# Fitting a minibinder to an Aerococcus SGNH esterase domain

A tryptophan, with its broad indole ring, stood out on the surface chosen for this design. It belonged to the target, an SGNH hydrolase-type esterase domain-containing protein from Aerococcus, and the starting binder was a 69-residue miniprotein. Every complex described here was a computer model, so structures and outcomes alike were predicted rather than measured.

Target sequence: MAGLLFYGHSVLAKFPFAQIGNVKIDNRAVSGSIAEEGYDMLIKNNDLSEDYDTILLMYGINELWQGLGIENPTYWIEKNIEYFNKHYPESQLILSLVMRNLREDPSVSNVLIDRLNDELRQFDNKYSLTYWDWQGFYDVNNYCRPELTIEGVHLTQAGYQLLAEGIEKTIRRGAK

Starting binder: MNVDGLTLEEMKKVADYYEELVEKRGEPSIELDKIGYLVYRHRKAAEEGNIEEAREAAREIVERAEAYF

Modelled complex:
């Protein structure tokens, strides 16, 4: 069934709803995954649907946590984008930025996150993308609001509710 | 569990088992994500025929999972 594909790591994998609005989710996210793993799954014998209205791609945080630097996720996220553009040219492709971390005791450096997000923003020069930029998740100083996250990466119940609402608005904003 | 005596097929079963446990947990955590990444590392090493790396990843899976679960 056509719908919304979730492709990414544990934040998507643990998404608690089966749909957003009236759009059903085909959740193919894998906890702990990096974009290279995502690409490997695409080029092997994948069983994805023939089409999707929307694809949400969310990678980056695990590469930073594993110490792989900025270049690795930049390269492999682009490989995923290229695949989806080639094989799903009619789909709306939403690229998630990496959520910025907490002010106190950040589990991943916000400097690294910002640098990766700067690279991800450049993909708009090469690809038709809609970005999920975590609007509503940050305080006045641009740190993740502590009530929305468990430890700066994973979301609370309130965080997931806000994410679901934000994705729905992002889909509407990027409607062809 | 000691993975030094396991065959590649047996290590795969261990990795598959813990991947299932990770994906079935409702509450996410960074530690669960680390286990998930190690499952990928194990599988990739196994596919490339790098038995020593595959076993090291399997050892790390078991160590982390036994401490976590």
């Amino acid at each position: 069934m056509a719908g919304l594909l979730f492709y990414g790591h544990s934040v998507l994998a643990k998404f608690p709803f089966a749909q957003i609005g009236n759009v059903k989710i085909d959740n193919r996210a894998v906890s702990g995954s990096i974009a290279e793993e995502g690409y490997d799954m695409l080029i092997k014998n994948n069983d994805l649907s023939e089409d999707y209205d929307t694809i949400l791609l969310m990678y980056g945080i695990n590469e930073l946590w594993q110490g792989l630097g900025i270049e690795n996720p930049t390269y492999w996220i682009e490989k995923n984008i290229e695949y989806f553009n080639k094989h799903y040219p009619e789909s709306q492709l939403i690229l998630s930025l990496v959520m910025r971390n907490l002010r106190e005791d950040p589990s991943v450096s916000n400097v690294l996150i910002d640098r990766l997000n700067d690279e991800l923003r450049q993909f708009d020069n090469k690809y038709s993308l809609t970005y999920w930029d975590w609007q509503g998740f940050y305080d006045v100083n641009n740190y993740c609001r502590p009530e929305l996250t468990i430890e700066g990466v994973h979301l609370t119940q309130a965080g997931y509710q806000l994410l679901a609402e934000g994705i729905e608005k992002t889909i509407r904003r990027g409607a062809k | 569990m000691n993975v030094d005596g396991l065959t590649l097929e047996e290590m795969k079963k261990v990795a598959d088992y813990y991947e299932e446990l990770v994906e079935k947990r409702g509450e996410p955590s960074i530690e669960l994500d680390k286990i998930g990444y190690l499952v990928y590392r194990h599988r990739k090493a196994a596919e490339e025929g790098n038995i020593e790396e595959a076993r090291e990843a399997a050892r790390e899976i078991v160590e982390r999972a036994e401490a976590y679960f």

That tryptophan was the target's Trp65. The binder initially lay across the site with its second helix, while the end of its first helix reached the target's Lys14. Each trial made substitutions in the best design so far, called the parent.

## Trial 1: E23F+K34F

The E23F+K34F variant had lower predicted affinity than the parent. The binder's Glu23, in the first helix, had hydrogen-bonded to the target's Lys14 and Ser31 backbone, while its Lys34, in the second, only grazed the target's Gln66. Phenylalanine side chains cannot make such polar bonds, but the variant could not be placed reliably, so the cause stayed uncertain.

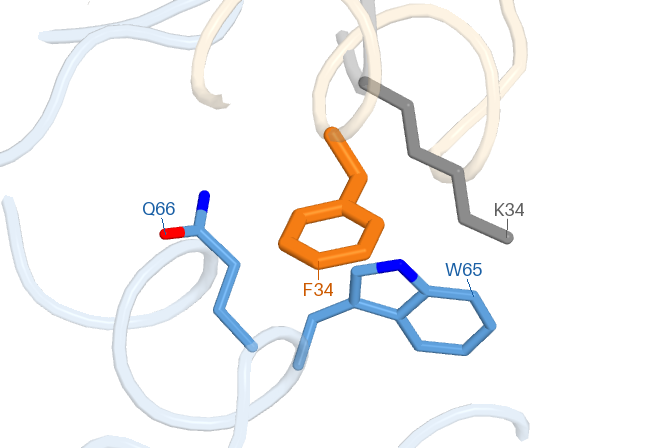
K34F near the target's Trp65 and Gln66, with the old side chain gray, the new one orange and target residues blue. In every panel, a dashed line is a polar contact in that particular model; some don't hold up in repeat predictions, and the text doesn't count them.

## Trial 2: I30E+K44E

I30E+K44E was predicted to be very detrimental to binding. In the second helix, Ile30 had rested against the target's Trp65 and Glu151, and Lys44 had formed a salt bridge with the target's Glu36. No trustworthy pose emerged. Each substitution put a negative charge near a target glutamate, so either could have caused repulsion.

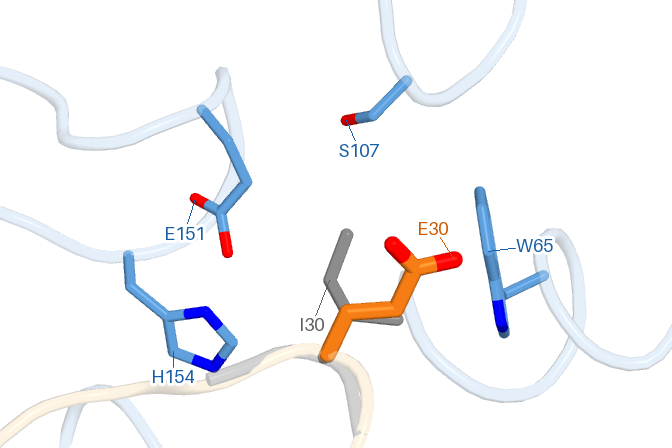
I30E laid onto the parent's pose, with the target's Trp65, Ser107, Glu151 and His154.

## Trial 3: K34R

K34R was predicted to be a stronger binder and became the parent. Where lysine had hardly touched the target, arginine hydrogen-bonded to the target's Gly32 backbone, formed a salt bridge with its Glu37 and packed against its Gln66. The charge was unchanged, so the gain probably came from the guanidinium group's reach and its ability to bond in several directions. The binder's Ile30 also gained contact with the target's Val153, and its Glu31 a hydrogen bond to Trp65.

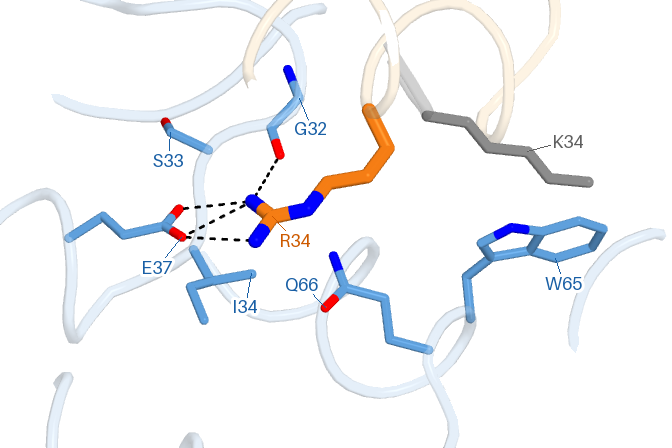
K34R with the target's Gly32, Ser33, Ile34, Glu37, Trp65 and Gln66.

## Trial 4: E31V+R34L

The E31V+R34L variant performed far worse than the parent in the predictions. Valine could not replace the binder's Glu31 hydrogen bond to the target's Trp65, nor leucine the polar bonds of Arg34. Losing both sets plausibly unseated the helix, though the model gave no dependable arrangement to confirm it.

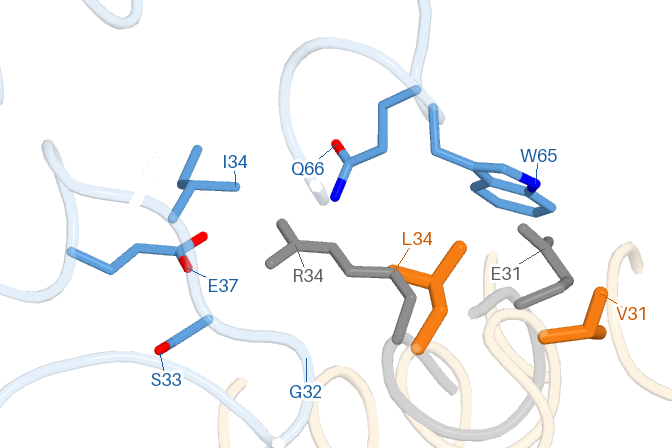
R34L and E31V with the target's Gly32, Ser33, Ile34, Glu37, Trp65 and Gln66.

## Trial 5: E31A+D33S

Computed affinity was much lower for E31A+D33S. The binder's Ala31 still touched the target's Trp65, but without a hydrogen bond. Further along the helix, Asp33 had bonded to the target's Ser10 and His154 and formed a salt bridge with its Lys14; of these, the small, neutral serine kept only His154. A new contact between the binder's Glu27 and the target's Ile150 evidently did not compensate, and either substitution could have driven the drop.

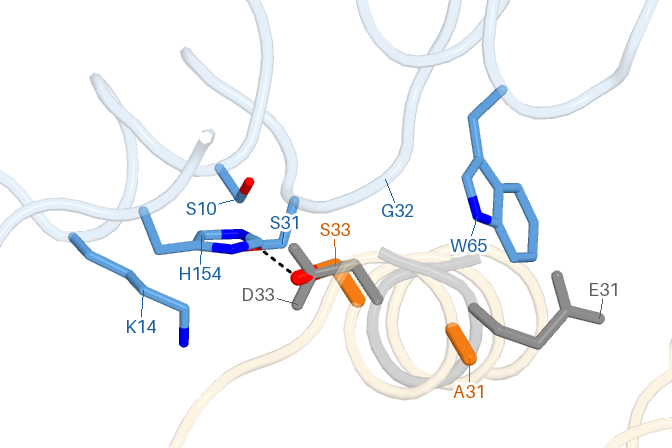
D33S and E31A with the target's Ser10, Lys14, Ser31, Gly32, Trp65 and His154.

## Trial 6: P28E+I30L

P28E+I30L was likely beneficial for binding and was carried forward. In the loop before the second helix, Glu28 kept proline's packing against the target's Ile150 and His154 and added a salt bridge with its Lys14. Leu30 kept isoleucine's contacts with the target's Trp65 and Val153 and also reached Ile61 and His154, perhaps because leucine branches further from the backbone. Both changes looked useful, but their shares were not separated.

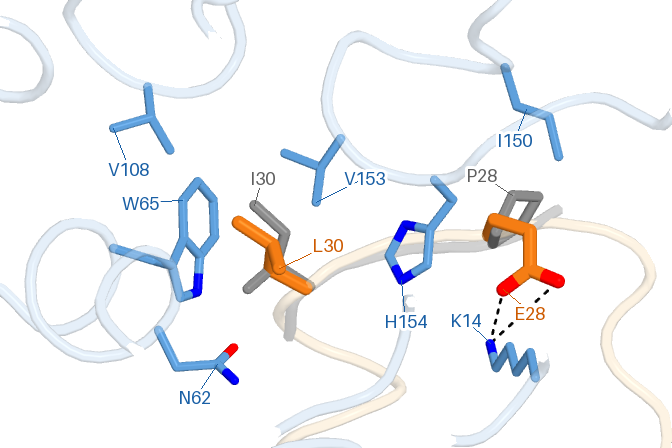
I30L and P28E with the target's Lys14, Asn62, Trp65, Val108, Ile150, Val153 and His154.

## Trial 7: Y40R+E48L

Y40R+E48L was modelled as a stronger binder and became the next parent. The binder's Tyr40 had only brushed the target's Met41, whereas Arg40 donated a hydrogen bond to the target's Ser31 backbone. The binder's Tyr37 also gained a hydrogen bond to the target's Glu37. Position 48, further down the helix, made no lasting contact as glutamate or leucine, so any contribution from it was probably indirect.

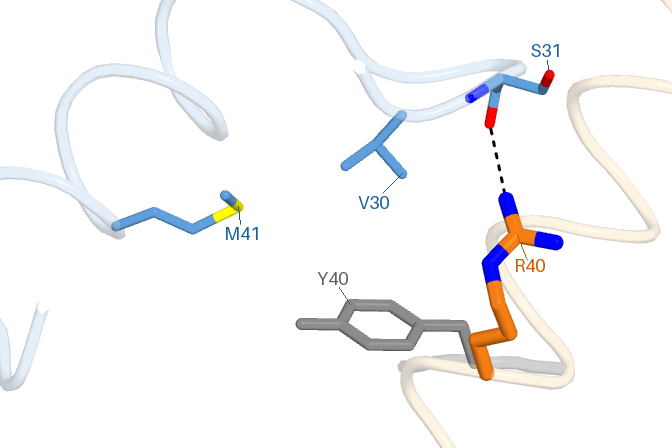
Y40R with the target's Val30, Ser31 and Met41.

## Trial 8: Y37F

Y37F was predicted to perform on par with the parent, which was kept. Phenylalanine preserved the ring's packing on the target's Val30, Gly32, Ser33 and Glu37 but lacked the hydroxyl that had bonded to Glu37. The binder's Arg41 formed a salt bridge with that glutamate instead. The hydroxyl therefore seemed dispensable, at least with another partner nearby.

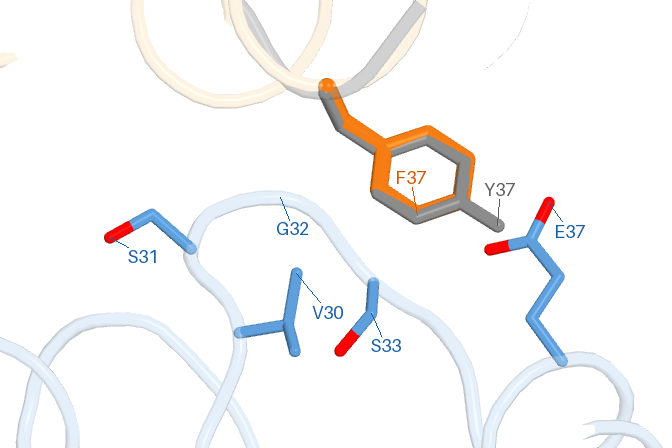
Y37F with the target's Val30, Ser31, Gly32, Ser33 and Glu37.

## Trial 9: Y37F+R41F

Predicted affinity fell sharply with Y37F+R41F, and the model found no convincing pose. Since Y37F alone had been tolerated, suspicion fell on R41F, although Arg41 made only a glancing contact with the target's Glu37 in the parent. Removing both the hydroxyl and its apparent stand-in may have left that carboxylate poorly partnered, or the added ring may simply have fitted badly.

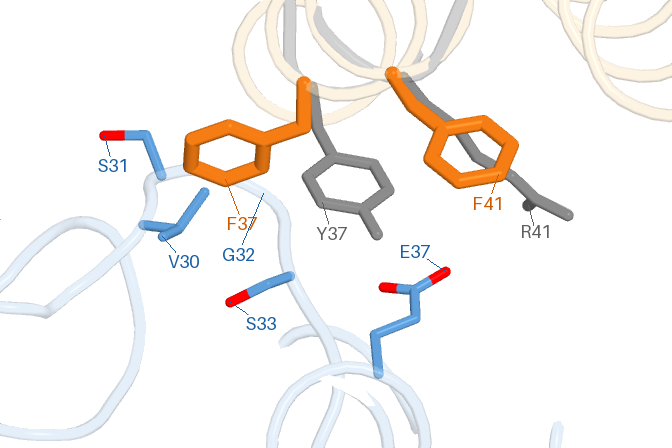
Y37F and R41F laid onto the parent's pose, with the target's Val30, Ser31, Gly32, Ser33 and Glu37.

## Trial 10: E28D

E28D was likely detrimental to binding. Aspartate kept the salt bridge with the target's Lys14 and the packing on Ile150 and His154, so the differences lay elsewhere. The binder's Leu30 lost the target's Ile61, and its Glu31 left Trp65, which Arg34 now contacted. The shorter side chain may have held Lys14 at the cost of pulling the neighboring helix out of its best position.

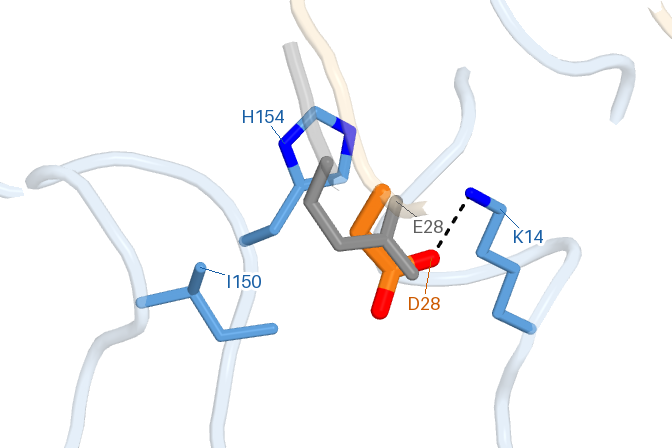
E28D with the target's Lys14, Ile150 and His154.

## Trial 11: Y37F+R40Q

Y37F+R40Q was expected to bind about as well as the parent and did not replace it. The binder's Phe37 packed as before, and Arg41 again paired with the target's Glu37. Gln40 lost arginine's hydrogen bond to the target's Ser31 backbone and made no steady contact. That bond thus seemed to matter little here, leaving the earlier gain from Y40R+E48L without a clear explanation.

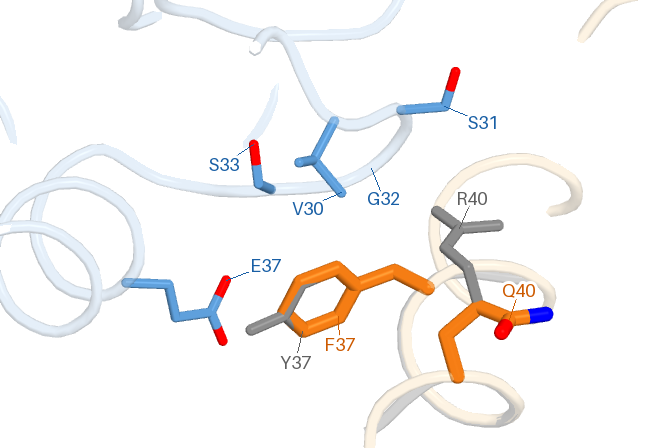
Y37F and R40Q with the target's Val30, Ser31, Gly32, Ser33 and Glu37.

## Trial 12: E28P+L30I

The E28P+L30I variant performed worse than the parent in the model. Restoring these starting residues removed the salt bridge from the binder's position 28 to the target's Lys14, along with the contacts from position 30 to Ile61 and His154. A salt bridge appeared between the binder's Arg41 and the target's Glu37 but apparently fell short of offsetting them. This supported trial 6, again for the pair together.

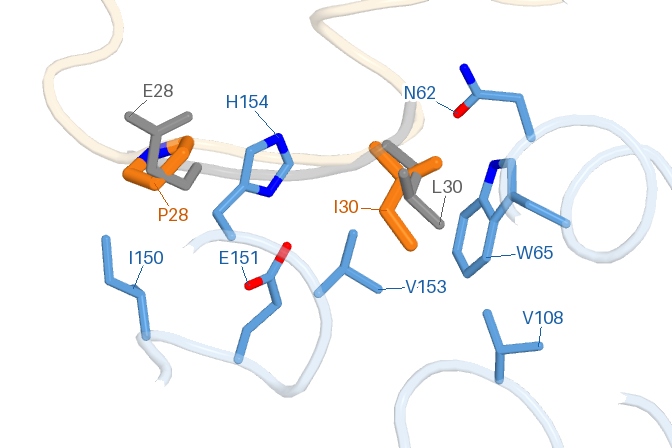
L30I and E28P with the target's Asn62, Trp65, Val108, Ile150, Glu151, Val153 and His154.

## Trial 13: D33M

D33M had far lower predicted affinity, and its position on the target was uncertain. The binder's Asp33 had packed on the target's Ser31 while bonding to Ser10, His154 and Lys14. Methionine is longer, uncharged and a poor hydrogen-bond partner. This single substitution suggested that the polar cluster needed a carboxylate, consistent with the earlier serine variant.

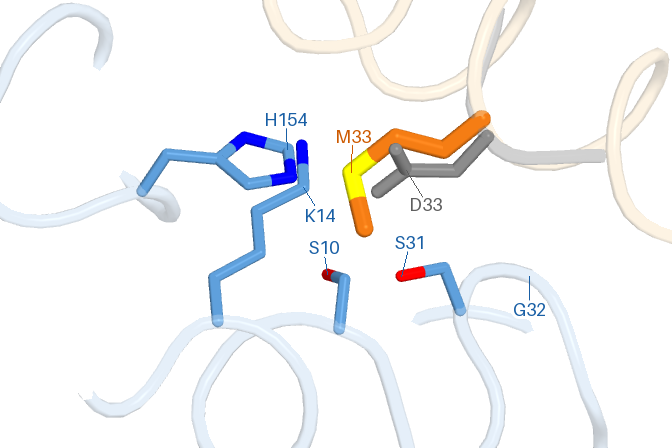
D33M laid onto the parent's pose, with the target's Ser10, Lys14, Ser31, Gly32 and His154.

## Trial 14: L30I+R34K

L30I+R34K was predicted to harm binding severely, and the binder shifted on the target. Its Ile30 touched the target's Trp65, Glu151 and Val153 but missed Ile61 and His154. Its Lys34 lay against Trp65 and Gln66, without arginine's bonds to Gly32 and Glu37. The binder's Glu31 also lost Trp65, and Asp33 its salt bridge with Lys14. Together, these conservative substitutions seemed to loosen the helix's alignment.

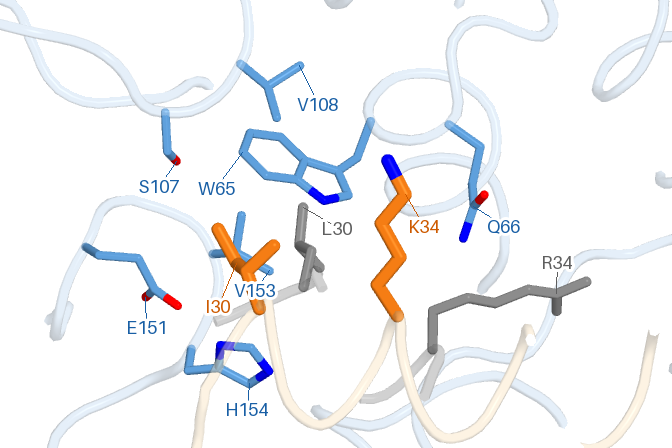
L30I and R34K with the target's Trp65, Gln66, Ser107, Val108, Glu151, Val153 and His154.

## Trial 15: Y37L+R64F

Y37L+R64F was modelled as a much weaker binder. The binder's Leu37 gave up the tyrosine's contacts and packed on the target's Ile34 and Gln66 instead. Position 64, in the third helix, went from grazing Gln66 to no steady contact. The binder's Arg40 found the target's Gly32 and Glu37, but the links from Leu30 to Ile61, Glu31 to Trp65 and Asp33 to Lys14 were weakened or lost. A flat ring probably suited position 37 better, although R64F could also have contributed.

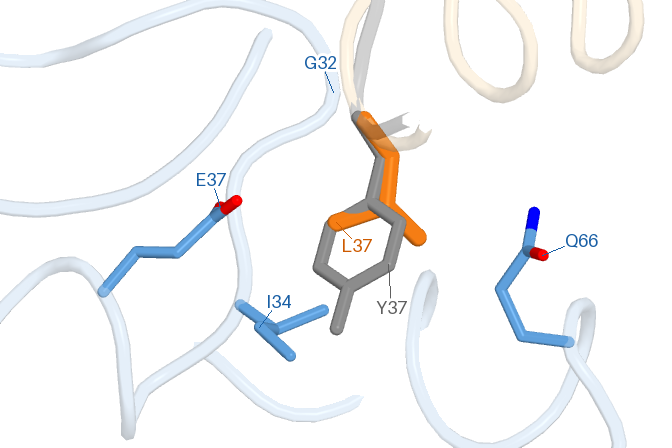
Y37L with the parent laid onto the new pose, beside the target's Gly32, Ile34, Glu37 and Gln66.

## What this target wants from a binder

The best design came from trial 7 and carried P28E+I30L+K34R+Y40R+E48L. It was predicted to bind far better than the start, with a confidently modelled interface.

Final binder: MNVDGLTLEEMKKVADYYEELVEKRGEESLELDRIGYLVRRHRKAAELGNIEEAREAAREIVERAEAYF

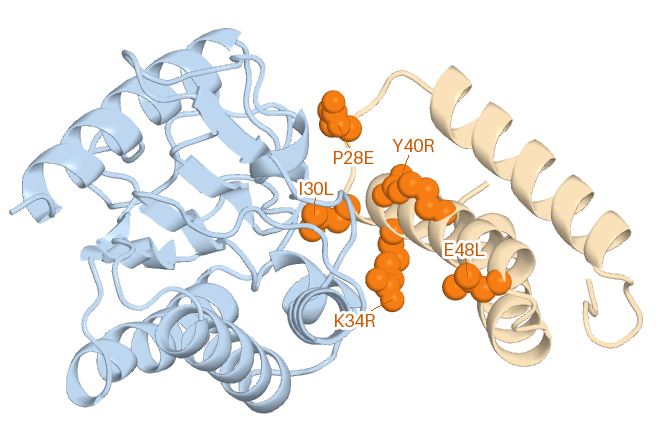
The final complex, with the target pale blue, the binder pale orange and side chains that differ from the start as orange spheres.

The predictions favored an interface carried by binder positions 28 to 37. They preferred glutamate at 28, reaching the target's Lys14, and aspartate at 33, among the target's Ser10, Lys14 and His154. Leucine at 30 fitted against the target's Ile61, Trp65 and Val153, with glutamate at 31 bonding to Trp65, though neither position was tested alone. Position 34 favored arginine, engaging the target's Gly32 backbone and Glu37, and position 37 accepted either tyrosine or phenylalanine. Position 40 appeared more forgiving.

The predictions argued against shortening the binder's Glu28, replacing Asp33 or Arg34, and removing Arg41 when position 37 lacked its hydroxyl. Paired substitutions also cautioned against a negative charge at 30 or 44 and against losing the ring at 37. Above all, they disfavored trading the central helix's polar bonds for hydrophobic bulk.